Researcher: The site is a largely helical surface where nonpolar and aromatic side chains lie among charged ones, so a binder has to cover the former while accommodating the latter. The target is a tetratricopeptide repeat protein from Didymodactylos carnosus: MGELDKAEKYYKRLLSELTVGDSGIADCYIGLGLVHRDKGEYDLALMNYEKALKIELKALPPDHPLLASTYSNIGLLHEATRTWQSALEYHSKAAEIRRKSLPTTHPQLVTTENDIRRVKAQLK

The starting binder is a nanobody: QVQLQESGGGSVQAGGSLTLSCAASGYTNIVVAIGWFRQAPGKENEGVAAINIIGGSTTYADSVKGRFTISRDNAKDTVYLRMNSLKPEDTAIYYCASSTGLGFFGGDFEYWGQGTQVTVSS

Predicted structure:
């Protein structure tokens, strides 16, 4: 069994063991989204990210760091599917949060700013 | 929610060794990869090493291969970066980060520690 298949099985099992309200449910959906993205199953990846985002938006303040990470993952997925305007919108949402809370040298902020530059170059 | 705390940073002479630790707490069952990243003044962020918790595979940046080793303990909540043959260019803030996916270095890592300074003097 390859590492992606092992990770998928792991998250499905963990998700089946969690109950409504457990904080790990959104993280399991992020993990499944990443597995499907890495398998090239982009529609499934987006579906899982959207489930995670729905949970996070209900449970977390709008400037929470986990929202920035979810927005960044959705932005990267839109890059993979060449939907560049959507990629820019999601990376910008991540940047808005990260600029308020992180030093300019922090790896997460540097990465998000590079993602925005990369996507903007595609829109030209 | 996962919290990460780095430790083991400090100052050392070139040729010396340090071991960094990354302690994970909170809901660590969602962690499938842990990586180390470093940021030096005036340089871009660099992924250094990562370990896949599920499969045990490891990845290293070319700049540290043969000198750095990433490992984890049997409890699975602590990851170590053993840094041997340190050079002044290894001077940086080292961040531990975790991911719920298997992407190394090119994916978004969701949880990050505060960073620990490593200084290597010539």
């Amino acid at each position: 069994m390859g590492e992606l298949d092992k990770a998928e099985k792991y998250y499905k099992r963990l998700l089946s063991e969690l109950t409504v309200g457990d904080s790990g449910i959104a993280d399991c959906y992020i993990g499944l989204g990443l597995v499907h993205r890495d398998k090239g199953e982009y529609d499934l990846a987006l579906m899982n990210y959207e489930k995670a985002l729905k949970i996070e938006l209900k449970a977390l303040p709008p400037d929470h760091p986990l929202l920035a990470s979810t927005y960044s993952n959705i932005g990267l997925l839109h890059e993979a599917t060449r939907t560049w305007q959507s990629a820019l919108e999601y990376h910008s949402k991540a940047a808005e949060i990260r600029r308020k809370s992180l030093p300019t040298t922090h790896p997460q902020l540097v990465t998000t700013e590079n993602d925005i530059r990369r996507v903007k170059a595609q829109l030209k | 929610q996962v919290q990460l705390q780095e430790s083991g940073g400090g100052s050392v002479q070139a040729g010396g060794s340090l071991t960094l630790s990354c302690a994970a707490s909170g809901y660590t069952n969602i962690v499938v990869a842990i990586g180390w990243f470093r940021q030096a003044p005036g340089k871009e962020n660099e992924g250094v090493a990562a370990i896949n918790i599920i499969g045990g595979s490891t990845t290293y940046a070319d700049s540290v291969k043969g000198r750095f080793t990433i490992s984890r303990d049997n409890a699975k909540d602590t990851v170590y970066l053993r840094m041997n043959s340190l050079k002044p260019e290894d001077t940086a803030i080292y961040y531990c980060a975790s991911s719920t996916g298997l992407g190394f270095f090119g994916g978004d890592f969701e949880y990050w520690g505060q960073g620990t300074q490593v200084t290597v003097s010539s």

Modeller: The structures and outcomes are all computed, with each design judged at its predicted interface, and nothing is measured. Numbering runs sequentially along each chain, with no antibody scheme. Each mutant is compared with the parent, meaning the best design so far.

Researcher: Take E110R. The binder's Glu110, in CDR3, rests against the target's Ser69. How does the mutant stack up against the parent?

Modeller: Ahead of it in predicted binding, so it becomes the parent. Arg110 forms salt bridges with the target's Asp27 and Glu56 and contacts its Ile30 and Ser69. Matching that acidic patch probably outweighs the polar contacts lost elsewhere, including a salt bridge from the binder's Asp108 to the target's Arg98.

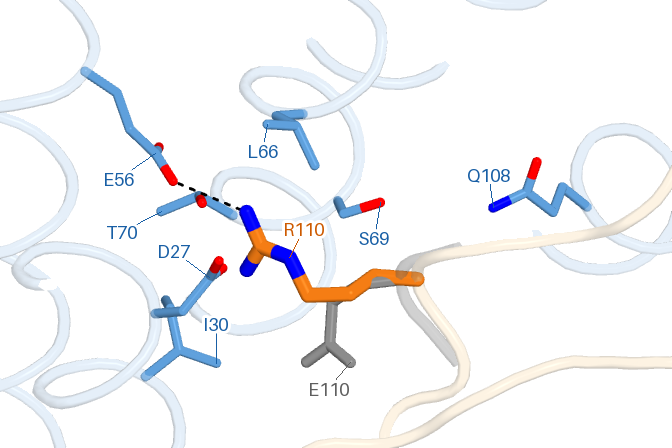
E110R with the target's Asp27, Glu56 and Ser69, showing the old side chain in gray, the new one in orange and target residues in blue. Throughout, dashed lines are the polar contacts of just the one model drawn; the text counts only contacts that most of the models share.

Researcher: I only have budget for mutants that improve binding. Does G101E qualify? Gly101, in CDR3, just grazes the target's Tyr11 and Leu34.

Modeller: It doesn't; predicted binding goes down. Glu101 meets the target's Leu34 and pairs with its Arg37, but also approaches its Asp38. Charge repulsion may contribute, as may losing glycine's small size and flexibility.

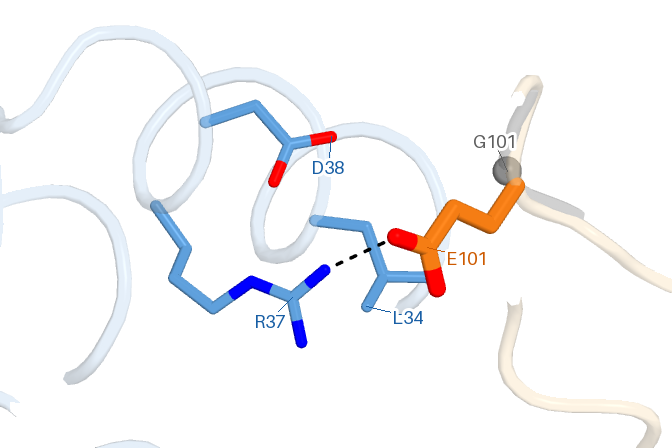
G101E with the target's Leu34, Arg37 and Asp38.

Researcher: The backbone of Thr100, in CDR3, hydrogen-bonds to the target's Tyr11. Does T100L reduce affinity?

Modeller: No, predicted affinity increases, and the replacement is carried forward. Leu100 keeps that bond and adds packing against the target's Asp27 and Ile30, probably filling space that threonine leaves open. The binder's Ile30 also regains a backbone hydrogen bond to the target's Tyr11.

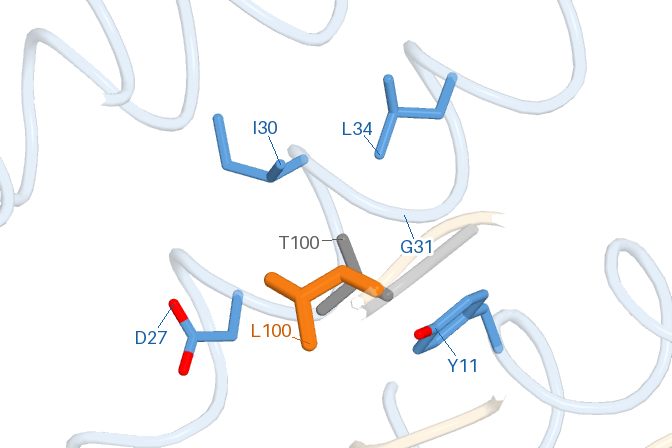
T100L with the target's Tyr11, Asp27 and Ile30.

Researcher: The binder's Ile30, in CDR1, makes that bond and leans on the target's Asp27. Is I30V an improvement?

Modeller: No; modelled binding is neither better nor worse, so isoleucine stays. Valine preserves both interactions, which suggests that the extra carbon matters little.

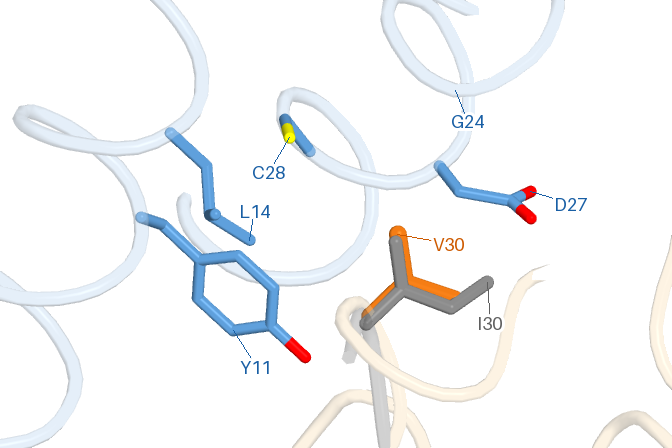
I30V with the target's Tyr11, Asp27 and Cys28.

Researcher: Leu102, in CDR3, nestles against the target's Glu3, Leu4 and Ala7. Claim: the L102N mutant binds better than the parent. Agree or disagree?

Modeller: Disagree; it is predicted to bind worse. Asn102 still reaches the target's Glu3 and Ala7 but loses Leu4, and the binder's Leu100 loses its backbone bond to the target's Tyr11. A polar amide is probably a poor cover for this mostly nonpolar spot.

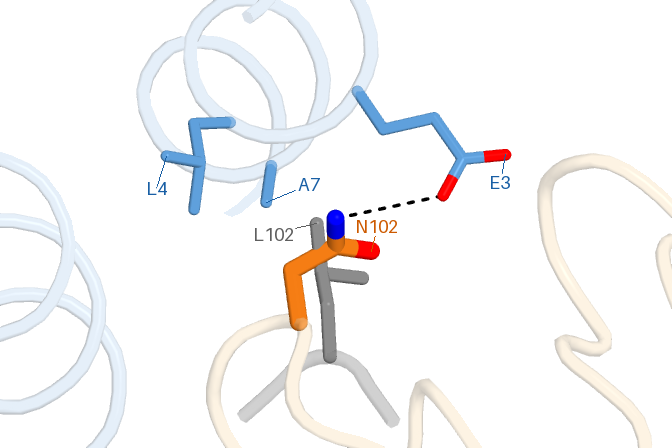
L102N with the target's Glu3, Leu4 and Ala7.

Researcher: Gly106, in CDR3, has a backbone hydrogen bond to the target's Arg37. Could G106E cost the binder some grip?

Modeller: No, the predicted grip tightens, and this is the new parent. Glu106 loses that bond and only brushes the target's Thr111, so its own contacts don't explain the gain. The binder's Asp108 now forms a salt bridge with the target's Arg37, hinting at an indirect effect on how the loop sits.

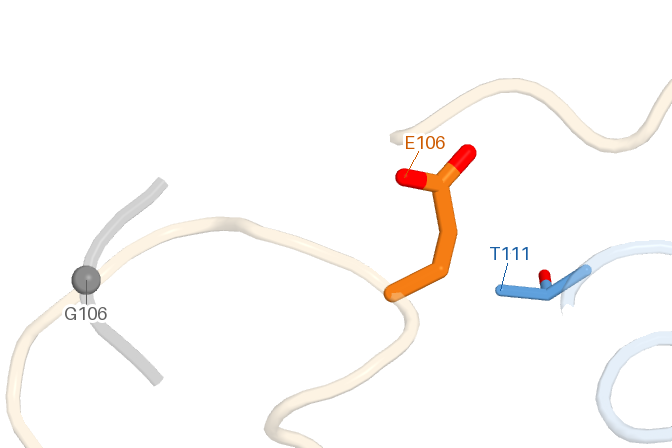
G106E with the target's Thr111, the old binder laid onto the new pose.

Researcher: In this parent, Gly101 has only glancing contact with the target's Leu34. How does G101L compare?

Modeller: It falls behind in predicted binding. Leu101 reaches the target's Leu4, Leu34 and Val35, but the binder's Asp108 comes off Leu34, and its Ile54 comes off the target's Lys6. Since an uncharged replacement also does worse, the trouble may be bulk or backbone shape.

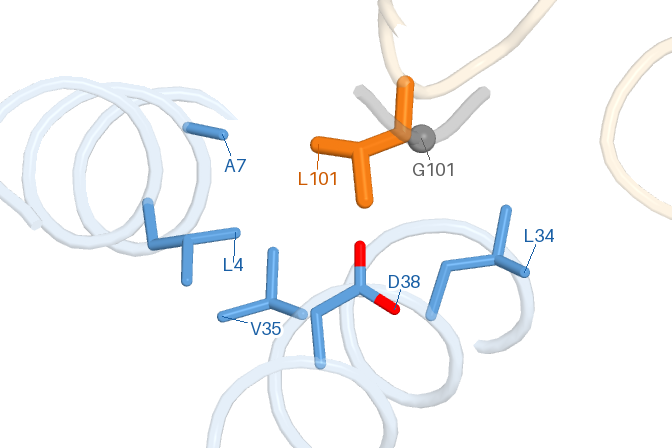
G101L with the target's Leu4, Leu34 and Val35.

Researcher: Val31, in CDR1, hardly meets the target's Tyr11. Does V31L earn a place in my budget?

Modeller: It doesn't; computed binding is flat. Leucine has equally little contact with that tyrosine, so the added size seems to buy nothing.

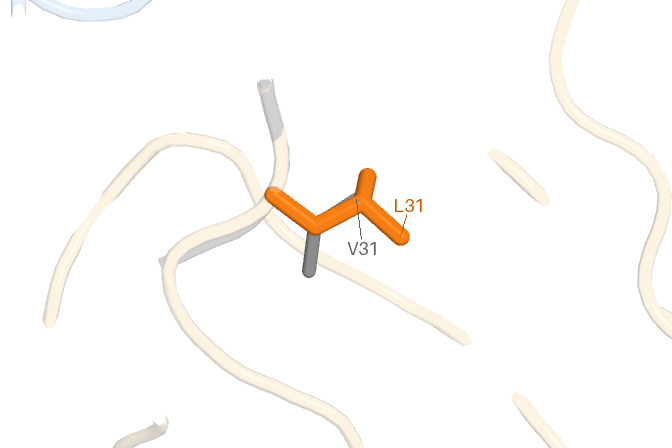
V31L, with no target residue close enough to be drawn.

Researcher: Leu100 lies against the target's Asp27 and Ile30, with its backbone bonded to the target's Tyr11. Does L100H lower affinity?

Modeller: Yes, predicted affinity decreases. His100 keeps those contacts, packs against the target's Tyr11 and hydrogen-bonds to its Asp27. However, the binder's Ile30 no longer packs against the target's Tyr11 and Cys28. The rigid, polar ring may fit less well and disturb that neighbor.

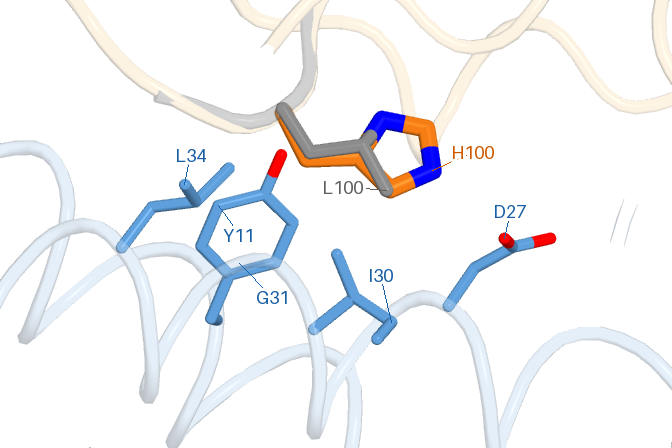
L100H with the target's Tyr11, Asp27 and Ile30.

Researcher: Starting from the same leucine and its contacts, does L100Y improve binding?

Modeller: No, it is a large predicted regression. Tyr100 touches the target's Tyr11, Asp27, Ile30 and Gly31, but its backbone hydrogen bond is gone, and the binder's Ile30 and Ile54 both lose packing. The site seems to suit a medium aliphatic side chain, with threonine too small and rings too awkward.

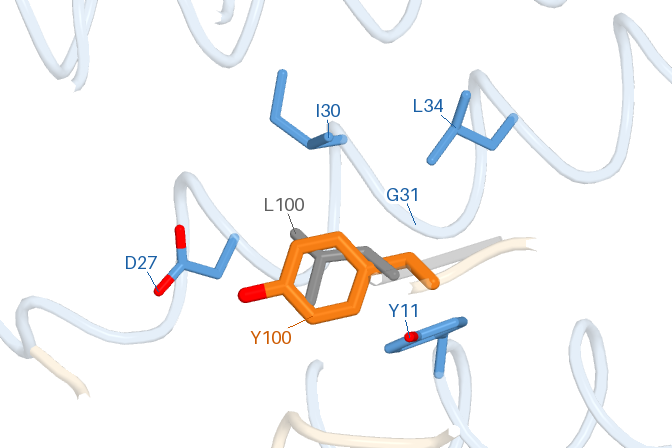
L100Y with the target's Tyr11, Asp27, Ile30 and Gly31.

Researcher: Back to Gly101, which skims the target's Leu34. Suppose I claim that G101R beats the parent?

Modeller: I disagree; it is predicted to bind far worse. Arg101 contacts the target's Leu34 and pairs with its Asp38, but sits near the like charge of its Arg37. The binder's Ile30 and Leu102 lose packing too. Acidic, nonpolar and basic replacements all do worse here, so I infer that the loop needs glycine's compactness or backbone freedom.

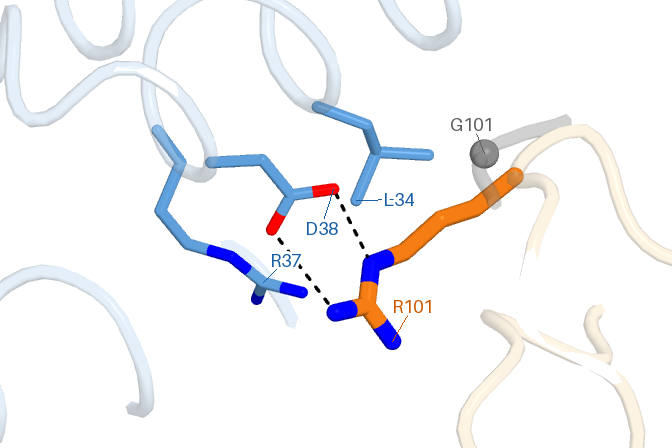
G101R with the target's Leu34, Arg37 and Asp38.

Researcher: Gly107, in CDR3, sits at the fringe of the target's Ser72, Asn73, Leu76 and Thr111. Could G107V loosen the grip?

Modeller: No, the modelled grip stays about as before, and glycine is kept. Val107 settles against the target's Leu34, while the binder's Asp108 trades Leu34 and Arg37 for hydrogen bonds to the target's Ser69 and Ser72. The exchanges appear to cancel, so that salt bridge looks replaceable.

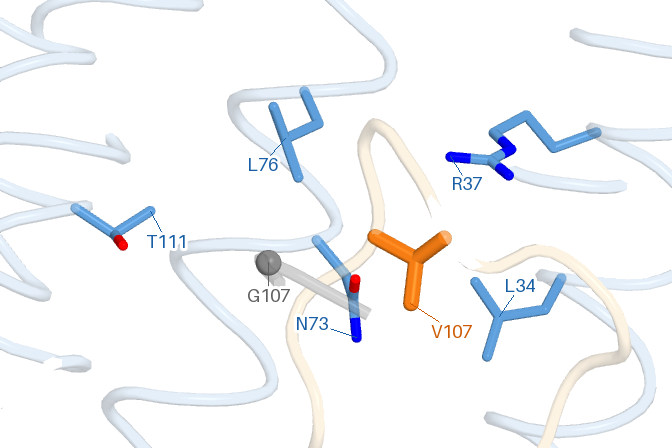
G107V with the target's Leu34, Arg37, Asn73, Leu76 and Thr111.

Researcher: Asn29, in CDR1, hydrogen-bonds through its backbone to the target's Tyr10. Where does N29D stand against the parent?

Modeller: Roughly level in the prediction, so the parent stays. Asp29 keeps the bond, as a backbone interaction often allows. It adds contact with the target's Leu14, perhaps offset by the packing that the binder's Ile30 loses.

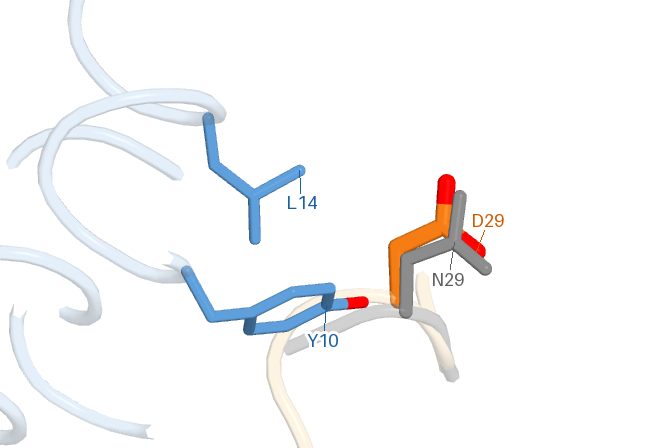
N29D with the target's Tyr10 and Leu14.

Researcher: Tyr111, in CDR3, hydrogen-bonds to the target's Asp27 and rests on its Leu66. Does Y111S qualify for my budget?

Modeller: No; predicted binding is essentially unchanged. Ser111 makes no lasting contact, but the binder's Gln1 takes up the target's Leu66, and its Arg110 gains a hydrogen bond to the target's Asn73. Those shifts may compensate for the missing ring.

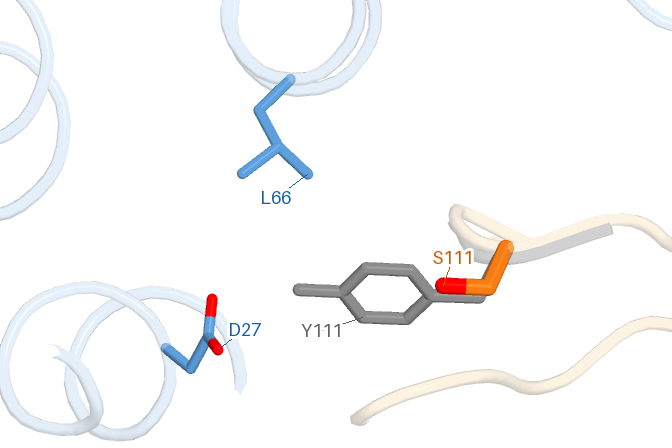
Y111S with the target's Asp27 and Leu66.

Researcher: Tyr27, in CDR1, lies over the target's Gly24. Does Y27I reduce affinity?

Modeller: No, computed affinity seems steady, and the replacement is not kept. Ile27 only grazes the target's Ser23, which suggests that the tyrosine's contact contributes little.

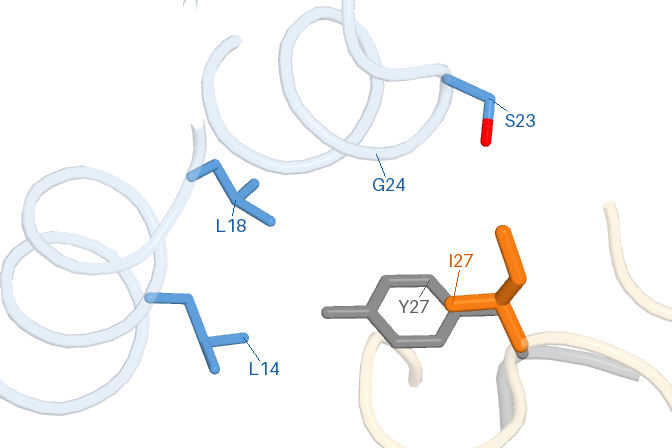
Y27I with the target's Ser23 and Gly24.

Researcher: Which design comes out best overall?

Modeller: The one carrying E110R, T100L and G106E. It is predicted to bind far better than the starting nanobody, and its interface is modelled with confidence. Its sequence is: QVQLQESGGGSVQAGGSLTLSCAASGYTNIVVAIGWFRQAPGKENEGVAAINIIGGSTTYADSVKGRFTISRDNAKDTVYLRMNSLKPEDTAIYYCASSLGLGFFEGDFRYWGQGTQVTVSS

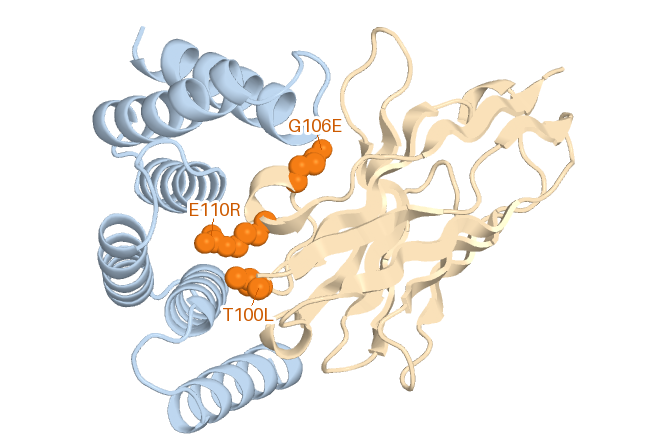
The whole final complex, with the target in pale blue, the binder in pale orange and the side chains that differ from the start as orange spheres.

Researcher: So what does this target want from a binder?

Modeller: The predictions favor a CDR3 matched in both charge and shape. That means arginine at binder position 110, facing the target's Asp27 and Glu56; leucine at 100, against its Asp27 and Ile30; and a nonpolar side chain such as leucine at 102, over its Leu4 and Ala7. Glutamate is favored over glycine at 106, apparently indirectly.

Around these, CDR1 holds the target's Tyr10 and Tyr11, CDR2 hydrogen-bonds to its Glu3, and the framework's Trp112 covers its Pro107 and Gln108, though the CDR2 and framework residues are untested. Binder positions 27, 29, 30, 31, 107 and 111 tolerate the replacements tried, without gain.

The predictions argue against rings at 100, a polar amide at 102, and giving up Gly101, even for a side chain that adds packing or a salt bridge.